# Substitutions in a minibinder against chloramphenicol phosphotransferase

Target, chloramphenicol phosphotransferase from Pseudomonadota: MIRKGRIIHLNGVGSAGKSSIAKALQQIAAGPWLHVQMDTFLEMLPLAWQDHPEAFAYETIMEEGKPSVRITGGPVGERLMQGMRDAIVALAAAGNDLIIDDVMIDQETKDAYAKALAGFEILRVGIHAPLELLEERERRRADRFPGTSRWQFGQVHRNMRYDLELDTSRMTAMECAEAIQRQFGL

Starting design, a 70-residue minibinder of three helices: GYLEELRRLLAEARVAVAGSREFRERLAEIEEKFDQAYADDDADYPRRSYRMLIIQVRVLRREYEKALRQ

The two are predicted to dock like this:
Amino acid sequence: MIRKGRIIHLNGVGSAGKSSIAKALQQIAAGPWLHVQMDTFLEMLPLAWQDHPEAFAYETIMEEGKPSVRITGGPVGERLMQGMRDAIVALAAAGNDLIIDDVMIDQETKDAYAKALAGFEILRVGIHAPLELLEERERRRADRFPGTSRWQFGQVHRNMRYDLELDTSRMTAMECAEAIQRQFGL
Amino acid sequence: GYLEELRRLLAEARVAVAGSREFRERLAEIEEKFDQAYADDDADYPRRSYRMLIIQVRVLRREYEKALRQ
């Protein structure tokens, strides 16, 4: 009988440090943990669909004189994200240990993950940082759209229950990984 | 691919927004990030950066065109 994989689910704003924590976890874990990133799935879309109302559309809005980037999903984008969740379940059911690196904005996404992952041993980790720091980190990176952190900040942790909450303004990625290791046993 | 498309979009945007200081400055910020990504030899990182920069140029152009109609 194949052992089901274990899951570490990292949730937080895109610039909160989740990828760095995932890499640190992979360094300290005894066996292979697979880093599952939403960006990998978004990159599957053809180039013409990367900013598209039927997939994901981006709009800059101003909040308190600062840019905020609203991202709205369409049917192609929703199908891709459901496909990602289905792939995660298949990977875990096959016995792969996973680090899920995603940003859960709306309640439907949060509920879909809760339902899909209910049969697995899972550690739910909230990754936090102050908004101003998130925006500063975002500005320094070429792989982020400035304003996305501001749009995500008020939504990502809403109605979440975590087993562990970490603050990357106070902890390095390695310190976060070590805290997760102590809680979950890597 | 992404690099070729990004270079095309940047060249087109420079011409399109030449008459607006605000949009020229915003485009220059995107161009600085492109230069950073192009100099980085991490293959996976440049591709993700190019993707996001393409989106940013497209959004900038759409905002500029909307501003001209108002």
């Amino acid at each position: 009988m194949i052992r089901k994989g274990r899951i570490i689910h990292l949730n937080g704003v895109g610039s909160a440090g989740k990828s760095s924590i995932a890499k640190a976890l992979q360094q300290i874990a005894a066996g292979p943990w697979l880093h599952v990133q939403m960006d990998t799935f978004l990159e599957m879309l053809p180039l013409a669909w990367q900013d598209h109302p039927e997939a994901f559309a981006y709009e800059t809005i101003m909040e308190e004189g600062k840019p905020s980037v609203r991202i709205t999903g369409g049917p192609v984008g929703e199908r891709l994200m459901q496909g990602m969740r289905d792939a995660i379940v298949a990977l875990a059911a096959a016995g792969n240990d996973l680090i899920i690196d995603d940003v859960m904005i709306d309640q439907e996404t949060k509920d879909a993950y809760a339902k899909a992952l209910a049969g697995f041993e899972i550690l739910r980790v909230g990754i936090h940082a102050p908004l101003e720091l998130l925006e500063e980190r975002e500005r320094r990176r070429a792989d982020r759209f400035p304003g996305t952190s501001r749009w995500q900040f008020g939504q990502v942790h809403r109605n979440m229950r975590y087993d562990l909450e970490l603050d990357t303004s106070r902890m390095t990625a390695m310190e976060c990984a070590e805290a997760i290791q102590r809680q979950f046993g890597l | 691919g992404y690099l070729e498309e990004l270079r095309r979009l940047l060249a087109e945007a420079r011409v399109a927004v030449a008459g607006s200081r605000e949009f020229r400055e915003r485009l220059a910020e995107i161009e600085e990030k492109f230069d950073q990504a192009y100099a980085d030899d991490d293959a996976d990182y440049p591709r993700r950066s190019y993707r996001m920069l393409i989106i940013q140029v497209r959004v900038l152009r759409r905002e500029y065109e909307k501003a001209l109609r108002q």

The target site combined a helical stretch (Asp39, Leu42, Glu43, Leu47, Gln50), the adjoining Asp51, strand residues Tyr58 and Thr60, and a loop from Arg141 to Pro146. The binder's third helix supplied most of the starting contacts. All structures and binding outcomes described here were computed, not measured. Each variant was built on the current lead, initially the starting design, and compared with it.

## Helix 3 and the central surface

The variant R51L, V59L, R62A was expected to be a much weaker binder. Binder Arg51 had hydrogen-bonded to target Gln50, while Arg62 had formed a salt bridge with target Asp51 and a hydrogen bond to the Tyr58 backbone. Leucine and alanine side chains could supply none of these. The pose shifted, and binder position 59 moved from target Tyr58 and Phe145 to Pro67, Ser68, Val69 and Pro146.

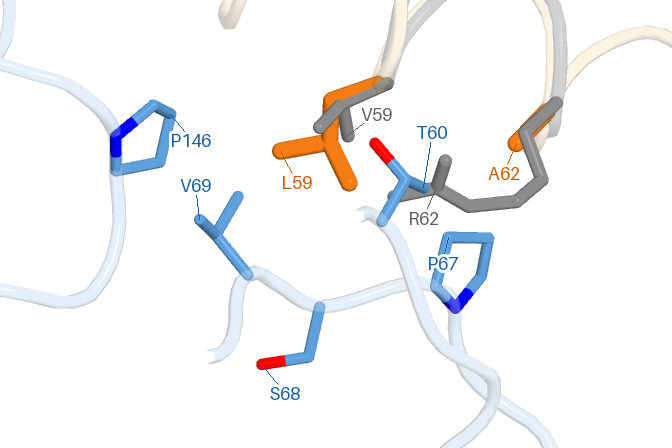
V59L and R62A near target Pro67, Val69 and Pro146, with the old binder overlaid on the new pose, old side chains gray, new ones orange and target residues blue. Only one of the repeated predictions is pictured each time, with dashes for its possible hydrogen bonds; the discussion ignores those that don't recur across predictions.

Y2Q with M52L was computed to be unfavorable. Binder Gln2 kept the contact with target Leu47 and added a hydrogen bond to Glu43. Leu52, however, lay against target Asp143 and Arg144, whereas Met52 had reached Phe145. The flexible methionine may have suited that ring better than a branched side chain. Binder Arg48 also lost its contacts with target Asp39 and Glu43.

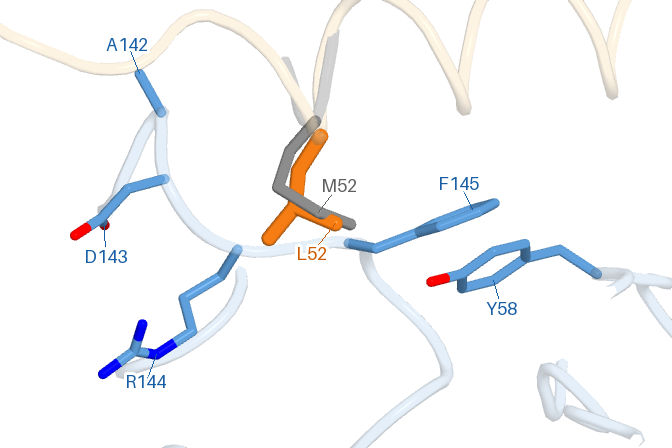
M52L beside target Asp143, Arg144 and Phe145.

R51V and I55T together gave a predicted loss. Binder Val51 still touched target Gln50, but lacked arginine's hydrogen bond to it and its contact with Leu42. Binder Thr55 retained target Asp51, Tyr58 and Phe145 but no longer reached Gln50. Both side chains were shorter, and threonine placed a hydroxyl beside aromatic rings, so poorer packing was a plausible cause.

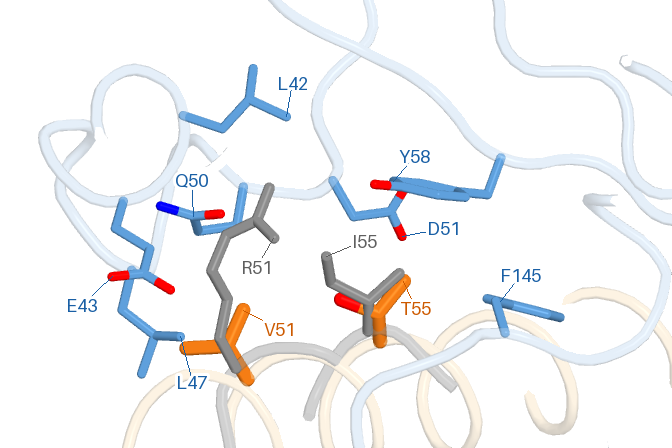
I55T and R51V with target Leu42, Gln50, Asp51, Tyr58 and Phe145.

## The binder's periphery and the Ala142 loop

D35E with D40S scored above the starting design and became the current lead. Neither position, in helix 2 and the following loop, contacted the target steadily before or after, so any effect was probably indirect. Binder Tyr45 gained packing against target Arg141 and Ala142 and a hydrogen bond to the Ala142 backbone. Binder Arg48 gave up target Asp39 and Glu43, and in this lead paired with Asp143. Both substitutions were carried forward.

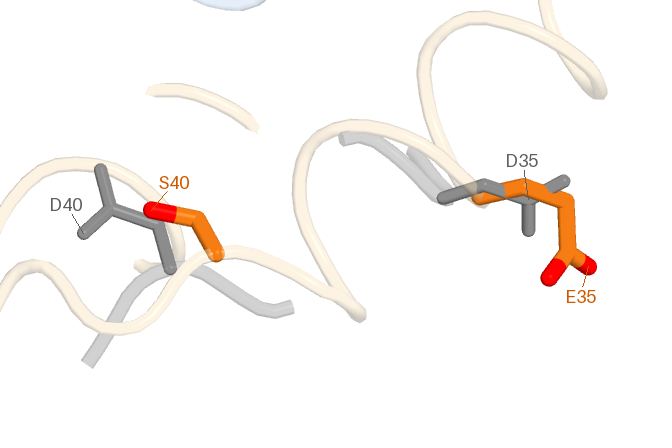
D35E and D40S, with no target residue near enough to be drawn.

A large loss was predicted for R8K, E31Q and L53Q. Binder positions 8 and 31 had no steady target contact in either form. Binder Leu53 had only grazed target Ala142, and Gln53 hydrogen-bonded to its backbone. Despite that new bond, binder Tyr2 and Glu5 lost their hold on target Leu47, which binder Tyr38 now touched, suggesting a rearranged interface.

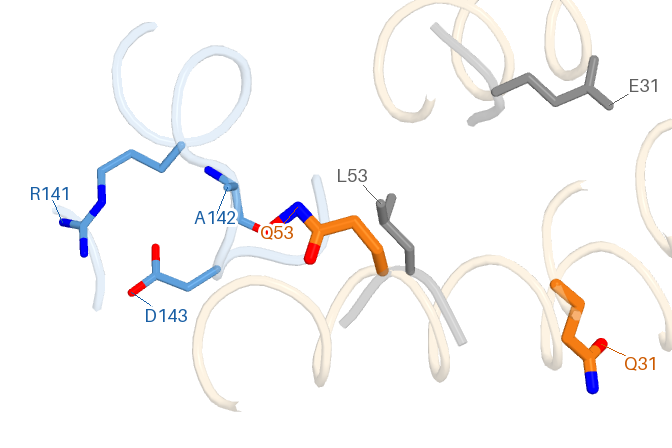
L53Q and E31Q, shown with target Arg141, Ala142 and Asp143.

The pair L10I and L53Q scored far below the current lead. Binder position 10 remained without a steady target contact. Gln53 again bonded to the target Ala142 backbone, and helix 1 again released target Leu47. One possible explanation was that Leu53 supported the binder's own hydrophobic packing, which a polar side chain would disturb.

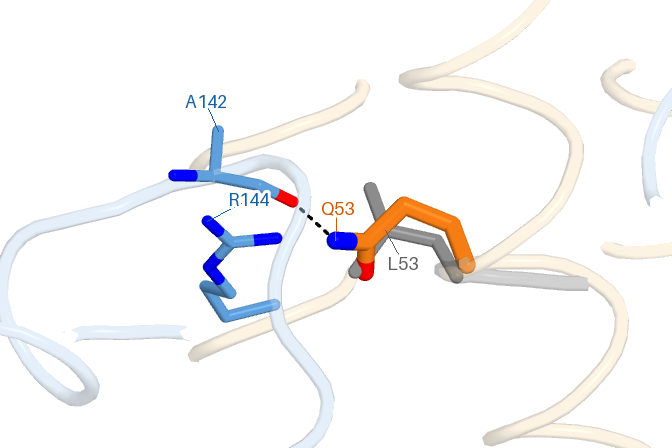
L53Q next to target Ala142 and Arg144.

E5P, K33E and L53R were jointly predicted to be very harmful. No reliable pose emerged, so only the former contacts could be examined. Binder Glu5 had packed against target Leu47, and Lys33 had touched target Ala142 and hydrogen-bonded to the Arg139 backbone. A proline in helix 1, a charge reversal and a charge replacing leucine were each plausible liabilities.

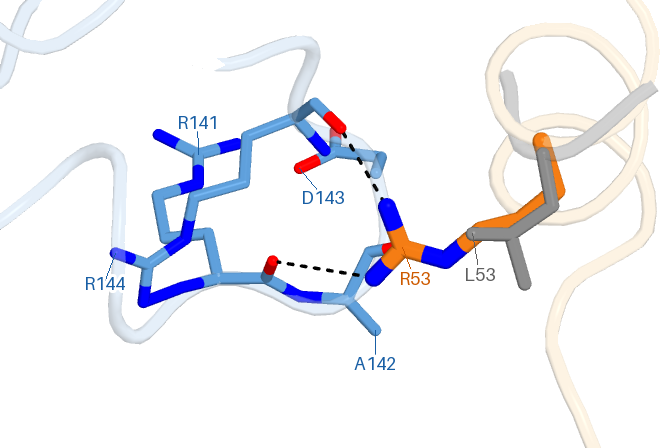
L53R with target residues Arg141 to Arg144.

The variant R8K, L53Q was also expected to bind much more weakly. Binder Lys8 made no steady target contact, Gln53 bonded to the target Ala142 backbone, and Tyr2 and Glu5 left target Leu47. The earlier loss therefore did not require E31Q. The recurring pattern implicated L53Q, although it was never tested alone.

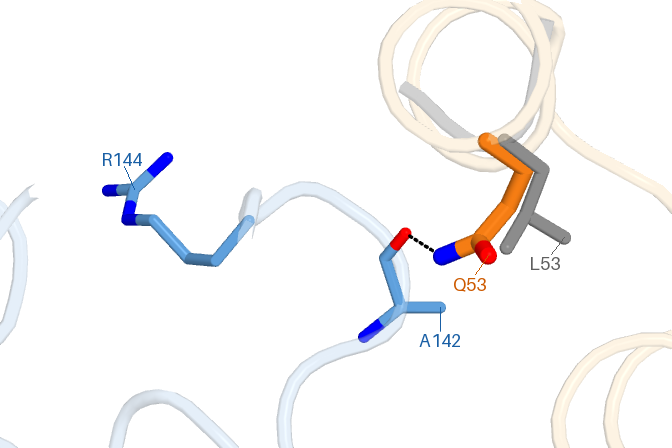
L53Q with the target loop residues Ala142 and Arg144.

## Polar contacts along the site

Combining Q36L with R62T produced a predicted loss. Binder Gln36 had hydrogen-bonded to the target Arg140 backbone, and Arg62 had engaged target Asp51 and the Tyr58 backbone. Neither replacement made a steady contact, consistent with leucine lacking a side-chain donor and threonine lacking reach and charge. Binder Arg58 took up a salt bridge with target Asp51, which apparently did not compensate.

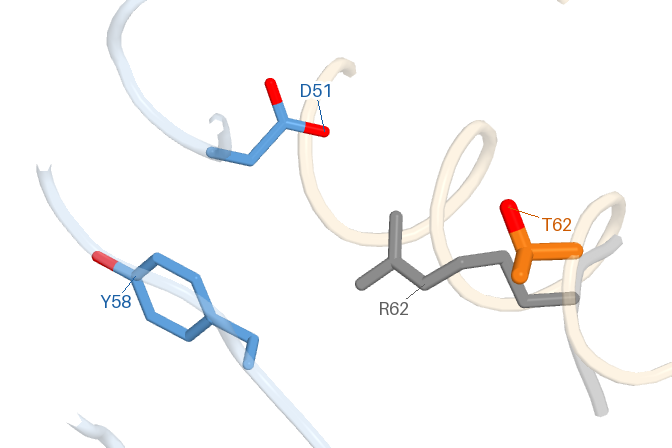
R62T near target Asp51 and Tyr58.

P46R with L53Q was computed to be strongly unfavorable. The binder could not be placed with confidence. Its Pro46 had made no steady target contact and Leu53 only a marginal one, so the former contacts did not explain the result, though it matched the other variants containing Gln53.

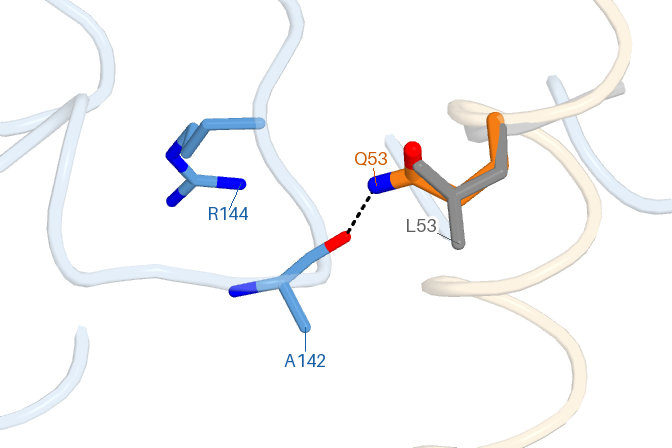
L53Q, drawn with target Ala142 and Arg144.

Q36F, Y45W and S49L together scored well below the current lead. Binder Phe36 lost the bond to the target Arg140 backbone and only brushed Ala142. Binder Trp45 made no steady contact, whereas tyrosine had packed along target Arg141 to Asp143 and bonded to the Ala142 backbone. Binder Leu49 still packed against the loop but lacked serine's bond to the target Asp143 backbone. Added hydrophobic bulk seemed a poor substitute for hydrogen bonds to this exposed main chain.

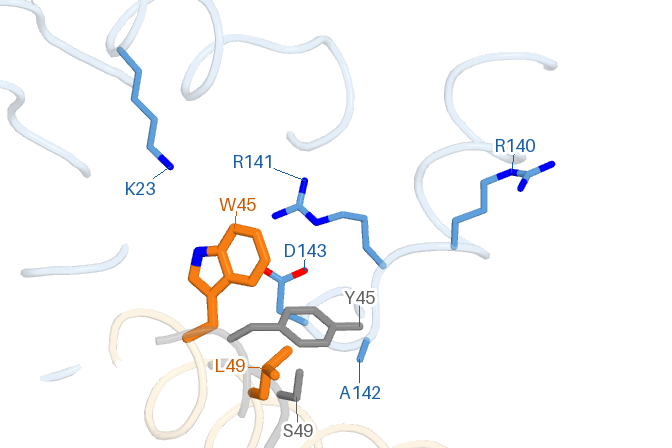
Y45W and S49L beside target residues Arg140 to Asp143.

## The two ends of helix 3

The substitutions R48F and M52L gave a large predicted loss. No dependable pose was obtained. Binder Arg48 had formed a salt bridge with target Asp143, albeit near the like-charged Arg141, and Met52 had packed against Asp143 and Phe145. Phenylalanine would remove the repulsion but also the salt bridge, and its effect could not be separated from that of M52L.

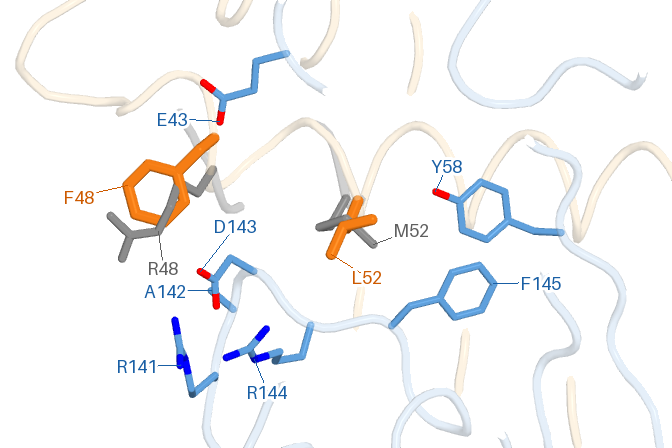
M52L and R48F with target Glu43, Arg141, Asp143 and Phe145.

E5K, R58Y and E63K were predicted to make a far weaker binder. Its position on the target was again uncertain. In the current lead, binder Glu5 touched target Leu47, Arg58 hydrogen-bonded to the Leu47 backbone, and Glu63 hydrogen-bonded to target Thr60. Two charge reversals and an aromatic ring in place of a flexible donor may have disrupted these contacts.

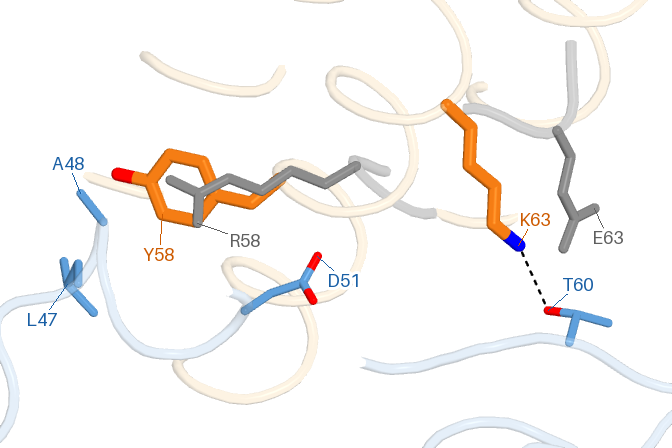
R58Y and E63K near target Leu47, Asp51 and Thr60.

R47K paired with S49P was computed to be highly unfavorable. Binder Lys47 kept the positive charge but not arginine's salt bridge with target Glu43. Pro49 still packed against target Ala142 and Asp143, but could not donate serine's hydrogen bond and may have distorted helix 3. Binder Tyr2 and Glu5 also lost contact with target Leu47.

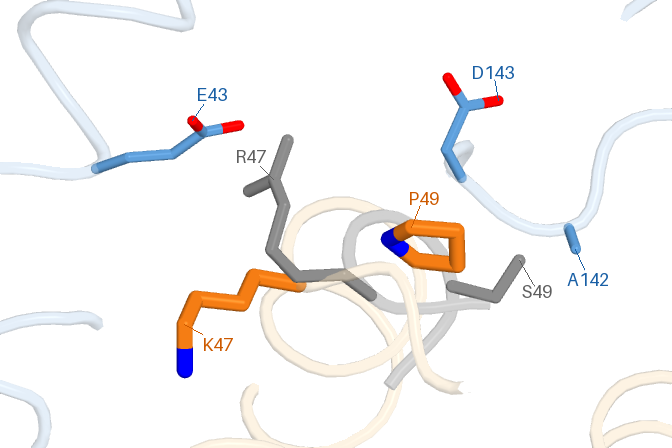
S49P and R47K with target Glu43, Ala142 and Asp143.

E32A, P46R and E63D yielded a predicted gain, and all three were carried into the current lead. Binder positions 32 and 46 had no steady target contact before or after. Asp63 kept the hydrogen bond to target Thr60 with less packing than glutamate, and binder Gln36 added a bond to the target Ala142 backbone. These small changes did not identify which substitution helped. Arg46 was tolerated here, adding to the suspicion that L53Q had driven the loss when the two were paired.

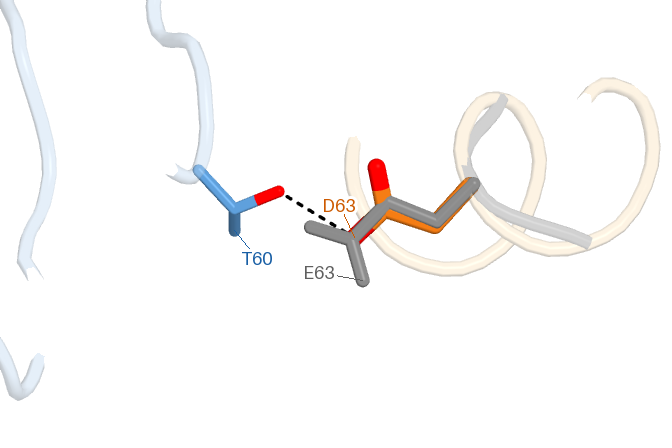
E63D beside target Thr60.

## The resulting interface

The best design carried E32A, D35E, D40S, P46R and E63D. It was expected to be a much stronger binder than the starting design, and its interface was predicted with confidence.

Final sequence: GYLEELRRLLAEARVAVAGSREFRERLAEIEAKFEQAYASDDADYRRRSYRMLIIQVRVLRRDYEKALRQ

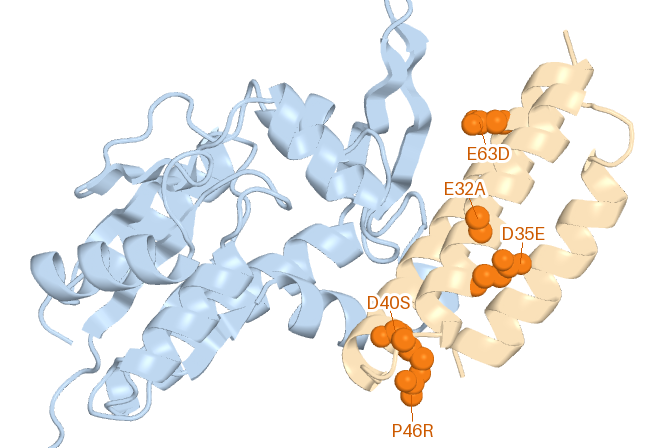
The final complex, with the target pale blue, the binder pale orange and side chains that differ from the start as orange spheres.

Because substitutions were always combined, preferences at single positions remained inferences. The predictions favored a hydrophobic center, with binder Met52, Ile55 and Val59 covering target Phe145 and the latter two also covering Tyr58. Binder Tyr2, Glu5 and Ile54 packed against target Leu47.

Around that center, they favored long, positive side chains: binder Arg47, Arg48 and Arg62 for target Glu43, Asp143 and Asp51, respectively, with Arg51 bonding to target Gln50 and Arg58 to the Leu47 backbone. The target backbone from Arg139 to Arg144 was best served by hydrogen-bonding side chains, supplied by binder Lys33, Gln36, Tyr45, Ser49 and Gln56. An acidic residue at binder position 63 suited target Thr60.

The predictions disfavored variants that replaced these polar contacts with hydrophobic or much shorter side chains, introduced proline at binder position 5 or 49, or put leucine at 52 or a polar residue at 53. Both predicted gains preserved the central side chains and came largely with changes at positions that had no steady target contact.